The target is a polyhydroxyalkanoic acid system protein from Bacteroidota, possibly a single domain of it: MKVTIPHSHTKEEAVLRIKSLLTELKTKYADRIRNVQETWEGDRGNFSMSLGSFSASGIIDVHPSDVEVNIDLPFFASMFSKQISNLIEEEAKKVLS

The starting design is an antibody Fv, numbered sequentially along each chain: VH: QVQLQQSGAEVKKPGESLKISCEASGYIFTDYYIGWVRQMPGKGLEWMGIIIPKNSAARYSPPFQGQVTITADRSITTAYLEWSSLKASDTAMYYCARLRRDYGITGLDPWGQGTLVTVSS VL: DIQMTQSPDSLAVSLGERATINCESSQTSVFFFNGKDGLAWYQQKPGQPPKLLISWASDRESGVPDRFSGSGSGTSFTLTISSLQAEDVAVYYCQQFDEDIITFGQGTRLEIK

The Fv sits on a largely hydrophobic patch. VH loops cover target F75, F76 and M79. CDR-L1 of VL reaches from target R32 across F54 and F80 to Q83, while CDR-L3 lies against target F54, P74 and F76. All structures here are models, so every effect on binding is computed rather than measured. Each candidate is compared with the parent sequence, the best design up to that point.

## Candidate 1

VL G35, in CDR-L1, only grazes target R32. What does G35->Q do?

Prediction: Binding is about the same, and the parent sequence stays. Glutamine rests against R32, but VH Y33 loses a hydrogen bond to the target M79 backbone, perhaps offsetting the gain.

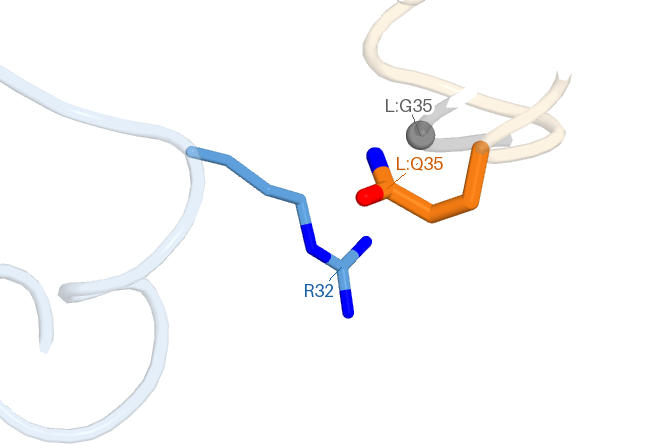
VL G35->Q beside target R32, with the old side chain gray, the new one orange and target residues blue. These views use one predicted model apiece and draw its polar contacts as dashes; the description keeps to bonds found in a majority of the models.

## Candidate 2

In CDR-L3, VL D100 skims target F75 and F76, and VL I102 packs against F76. What follows from D100->N with I102->V?

Prediction: Affinity hardly moves, so neither mutation is kept. Asparagine hydrogen-bonds to the F75 backbone and valine still reaches F76, with no net benefit.

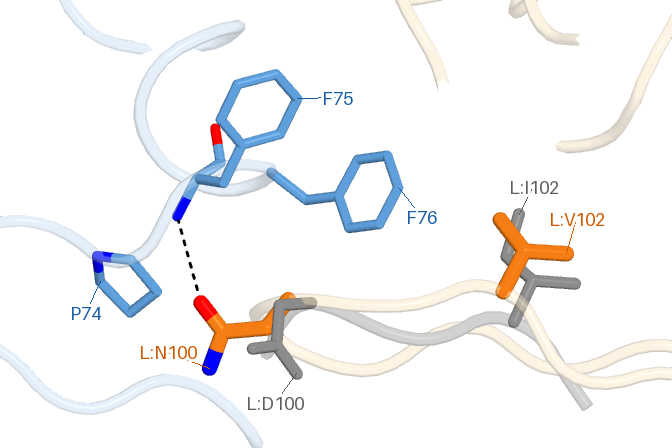
VL D100->N and I102->V with target P74, F75 and F76.

## Candidate 3

VH R100 in CDR-H3, VL G35 and VL I101 in CDR-L3 lightly brush target M79, R32 and F76, respectively. How do VH R100->P, VL G35->Q and VL I101->T fare together?

Prediction: This candidate is predicted to bind more tightly and becomes the parent sequence. Glutamine packs on R32, while proline and threonine stay peripheral. VL T28, F33 and E99 gain hydrogen bonds to target S53, R32 and F75, though VH Y33 loses its bonds to target S78 and M79. The loops may have resettled. G35->Q alone changed little, so the gain probably needs at least one of its companions.

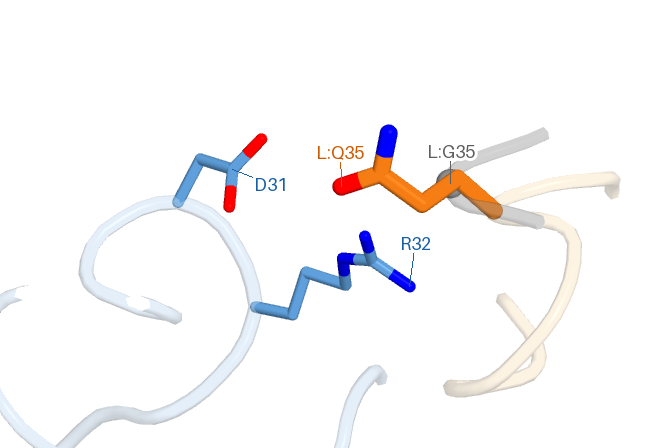
VL G35->Q with target D31 and R32.

## Candidate 4

VL F33, in CDR-L1, lies against target F80, Q83 and I84, and its backbone hydrogen-bonds to target R32. Can F33->L do the same job?

Prediction: Much weaker binding is expected, and the mutation is dropped. Leucine holds only F80, and neighboring VL F32 loses target Y29 and R32. The broad ring probably braces this loop in a way that a branched side chain cannot.

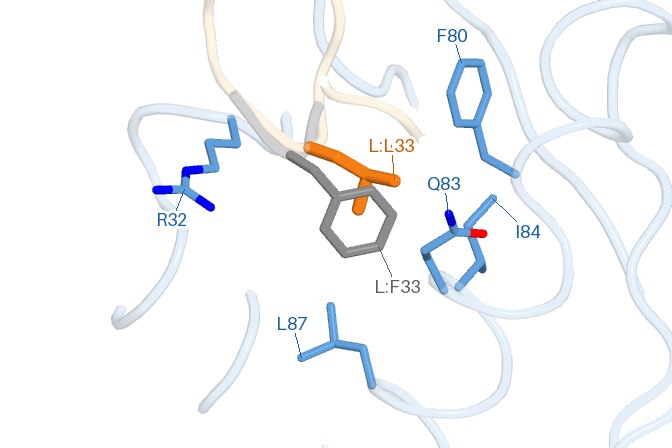
VL F33->L with target R32, F80, Q83, I84 and L87.

## Candidate 5

In CDR-H3, VH D102 is at the fringe of target M79 and Q83, and VH Y103 packs on target F80. What about D102->Y with Y103->P?

Prediction: The pair is predicted to bind more tightly, and both mutations carry forward. Proline contacts F80 and Q83, while the new tyrosine only skims M79. A stiffer loop or the removal of a charge near hydrophobic surface could explain it.

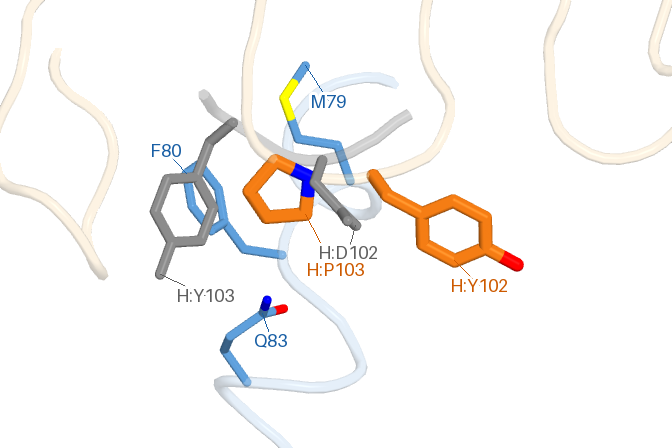
VH D102->Y and Y103->P with target M79, F80 and Q83.

## Candidate 6

VH Y33, in CDR-H1, rests on target F75. VL F33 contacts target F80 and Q83 and bonds to R32 through its backbone. What happens with VH Y33->F and VL F33->L?

Prediction: The modeled complex binds far more weakly, so the parent sequence stands. VH F33 shifts to target M79. The leucine touches target Q83 and I84 but loses the R32 bond, and CDR-L1 gives up hydrogen bonds to target S53. Since F33->L was costly alone, the VH mutation need not be responsible.

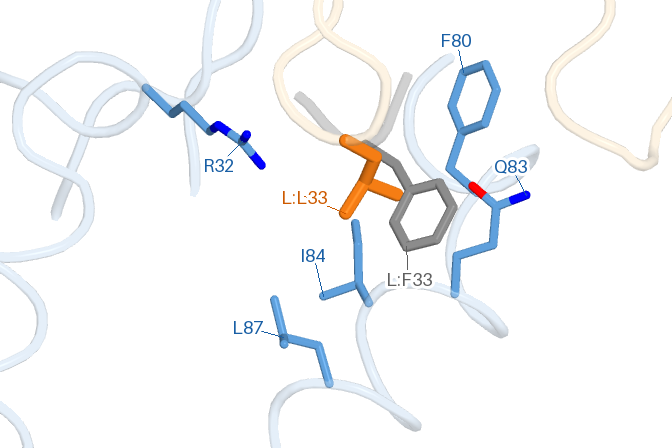
VL F33->L with target R32, F80, Q83, I84 and L87.

## Candidate 7

VH T106, in CDR-H3, has no lasting contact with the target. Does T106->L matter?

Prediction: It is predicted to bind more tightly, and L106 joins the parent sequence. Leucine reaches target M79, and VH P100 now packs there too. The longer, nonpolar side chain likely helps bury the methionine.

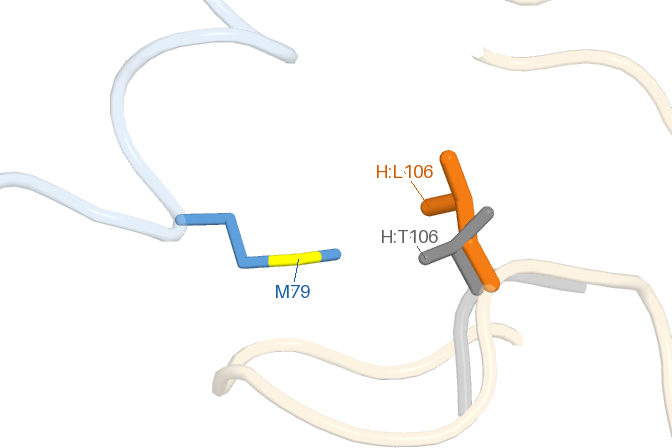
VH T106->L with target M79.

## Candidate 8

VL F31, in CDR-L1, packs against target F54 and F80. What does the added hydroxyl of F31->Y change?

Prediction: Tighter binding is computed, and the tyrosine is kept. It retains both contacts, adds packing on target F76 and hydrogen-bonds to that residue's backbone. VL W56 also gains target M79. The hydroxyl seems to find a polar partner without sacrificing the ring's fit.

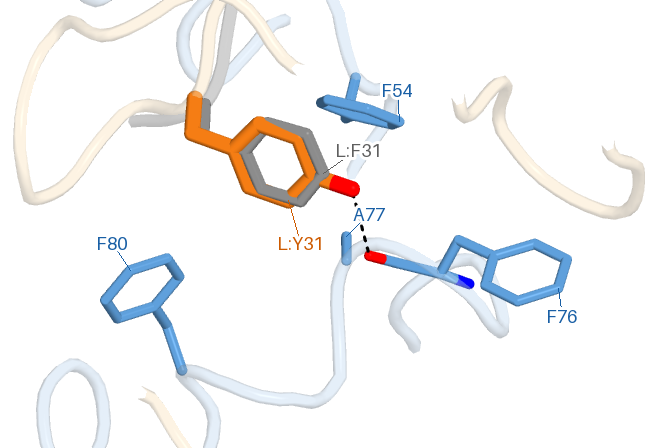
VL F31->Y with target F54, F76, A77 and F80.

## Candidate 9

VH Y102 brushes target M79, and VL Q35 leans on target R32. How does VH Y102->Q with VL Q35->Y compare?

Prediction: This version is predicted to bind more weakly and is set aside. The new residues make the same contacts as the old, leaving the loss unexplained.

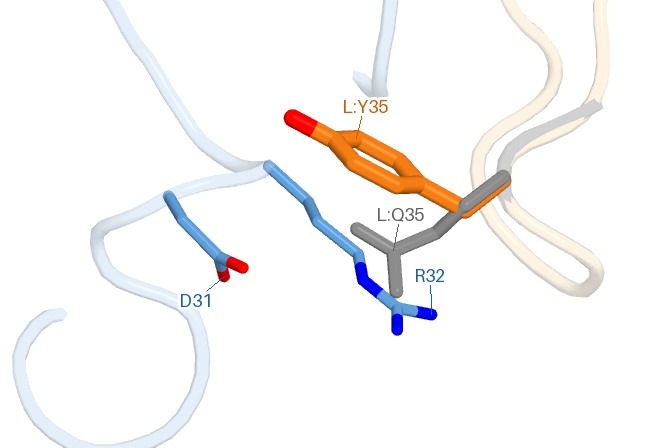
VL Q35->Y with target D31 and R32.

## Candidate 10

VL F33 still covers target F80 and Q83, with its backbone bonded to R32. What is the effect of F33->A?

Prediction: The alanine variant should bind far more weakly and is discarded. Only F80 remains in contact, and VL F32 and N34 lose target Y29 and F80, respectively. As with leucine, removing the ring appears to unsettle its neighbors.

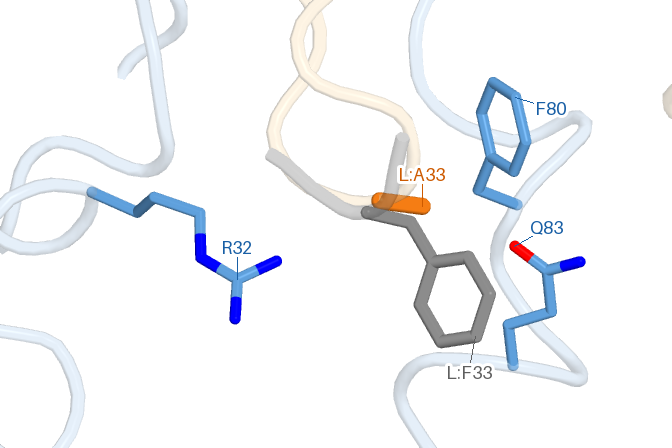
VL F33->A with target R32, F80 and Q83.

## Candidate 11

VL I102 sits against target F76. What does I102->V do on its own?

Prediction: Binding is essentially unchanged, and isoleucine stays. Valine also packs on F76, suggesting that the extra carbon contributes little.

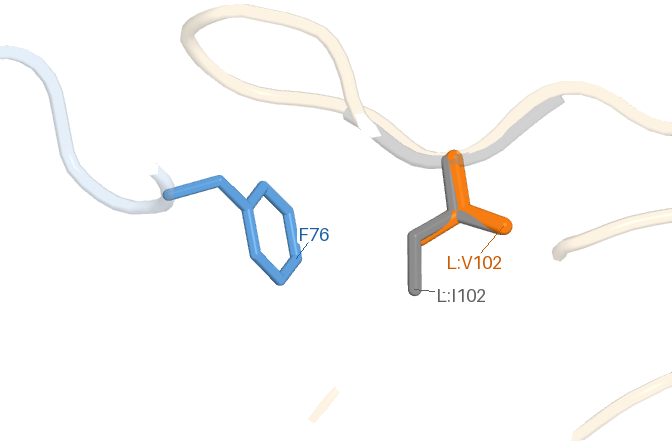
VL I102->V with target F76.

## Candidate 12

VL D100 now hydrogen-bonds to the target F75 backbone, and VL T101 grazes target F76. What comes of D100->N with T101->P?

Prediction: The candidate is predicted to bind much more weakly and is not adopted. It has no reliable modeled position on the target, so its contacts cannot be read. D100->N was tolerated in candidate 2, which casts suspicion, without proof, on proline distorting CDR-L3.

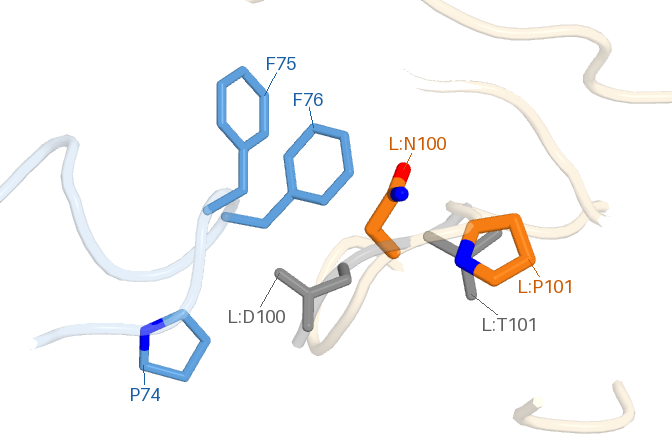
VL D100->N and T101->P, laid onto the earlier design's pose, with target P74, F75 and F76.

## Candidate 13

VH P100 packs on target M79, VL F33 engages target R32, F80 and Q83, and VL D100 bonds to the target F75 backbone. Where do VH P100->A, VL F33->Y and VL D100->E lead?

Prediction: Together they are expected to bind more weakly, and none is retained. Alanine lets go of M79, and tyrosine keeps F80 and Q83 but loses the backbone bond to R32. Glutamate preserves the F75 bond and adds target P74. Either lost contact could account for the decline.

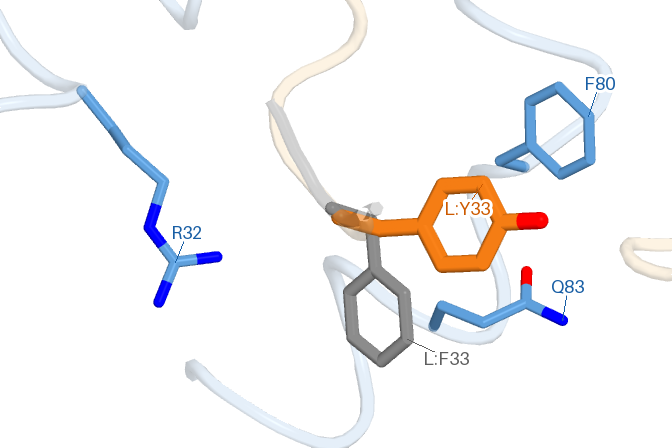
VL F33->Y with target R32, F80 and Q83.

## Candidate 14

VH P100 and P103 both touch target M79, P103 also touches F80, and VL F97 in CDR-L3 packs on target F76. What about VH P100->R, VH P103->L and VL F97->Y?

Prediction: Far weaker binding is predicted, with no trustworthy arrangement of the complex, and the parent sequence remains. Removing both prolines may loosen CDR-H3, but the three effects cannot be separated.

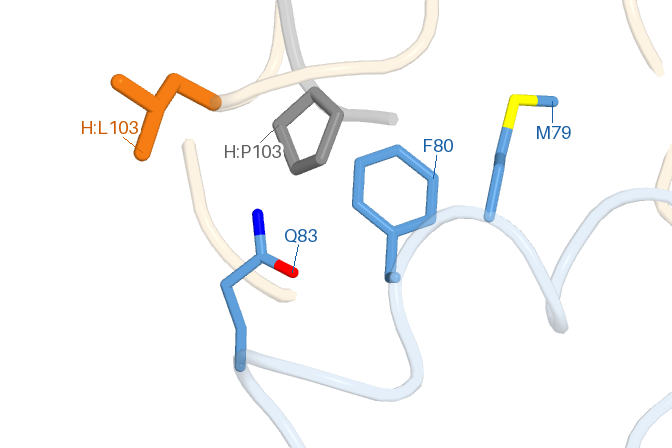
VH P103->L with target M79, F80 and Q83.

## Candidate 15

VH R59, in CDR-H2, lies against target F75. How does R59->N fare?

Prediction: It is predicted to bind much more weakly, so arginine stays. Asparagine still touches F75, while VH I50 loses target F76 and VL N34 loses target F80. Arginine's long, flat-tipped cation may cover the ring better, though the contacts only partly explain so large a drop.

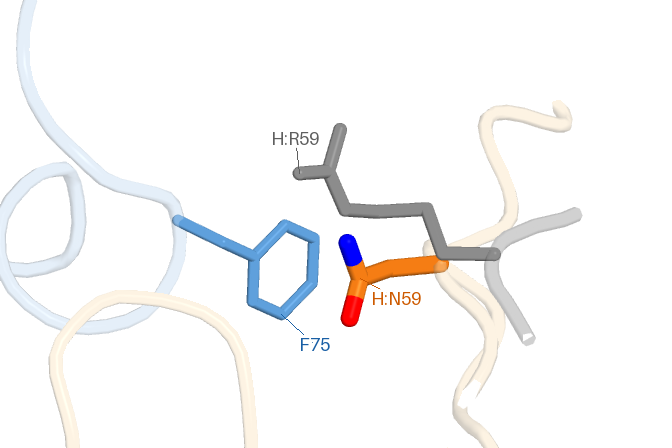
VH R59->N with target F75.

## Candidate 16

VL Y31 nestles among target F54, F76 and F80 and bonds to the F76 backbone. What does Y31->E do there?

Prediction: The glutamate variant is computed to bind far more weakly and is not kept. It holds only F80, and VH P103 and L106 lose target M79. A negative charge probably suits this aromatic cluster poorly, whereas both phenylalanine and tyrosine pack into it.

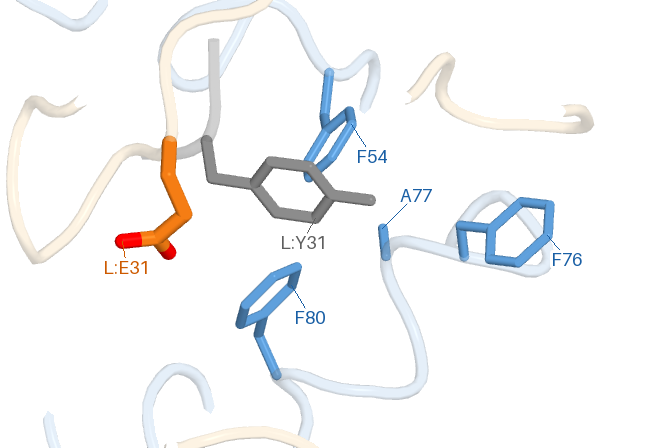
VL Y31->E with target F54, F76, A77 and F80.

## What this target wants

The best design overall is candidate 8: VH: QVQLQQSGAEVKKPGESLKISCEASGYIFTDYYIGWVRQMPGKGLEWMGIIIPKNSAARYSPPFQGQVTITADRSITTAYLEWSSLKASDTAMYYCARLPRYPGILGLDPWGQGTLVTVSS VL: DIQMTQSPDSLAVSLGERATINCESSQTSVYFFNQKDGLAWYQQKPGQPPKLLISWASDRESGVPDRFSGSGSGTSFTLTISSLQAEDVAVYYCQQFDEDTITFGQGTRLEIK

It carries VH R100->P, D102->Y, Y103->P and T106->L, with VL F31->Y, G35->Q and I101->T. It is predicted to bind far more tightly than the start, with a confidently modeled interface.

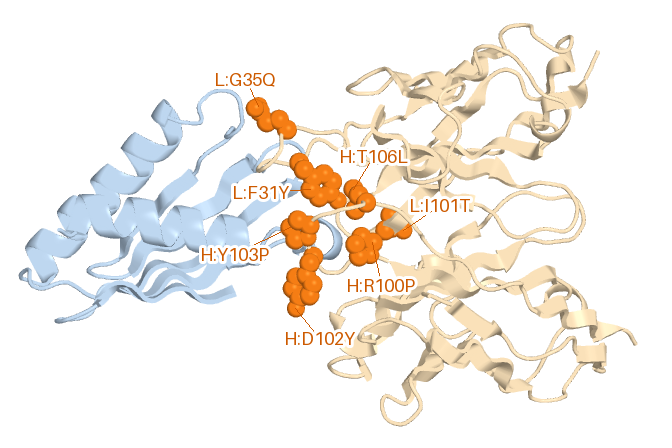
The final complex, with the target pale blue, the binder pale orange and side chains that differ from the start as orange spheres.

The predictions favor covering target F54, F75, F76, M79 and F80 with rings and nonpolar side chains, supported by hydrogen bonds from CDR-L1 to target R32 and S53 and from VL E99 to target S55 and the F75 and F76 backbone. They favor tyrosine at VL 31, phenylalanine at VL 33, arginine at VH 59 over target F75, and leucine at VH 106 against target M79. Prolines at VH 100 and 103 look useful, though neither was tested alone, and VL 102 accepts isoleucine or valine.

They argue against leucine or alanine at VL 33, glutamate at VL 31 and asparagine at VH 59, and more tentatively against proline at VL 101.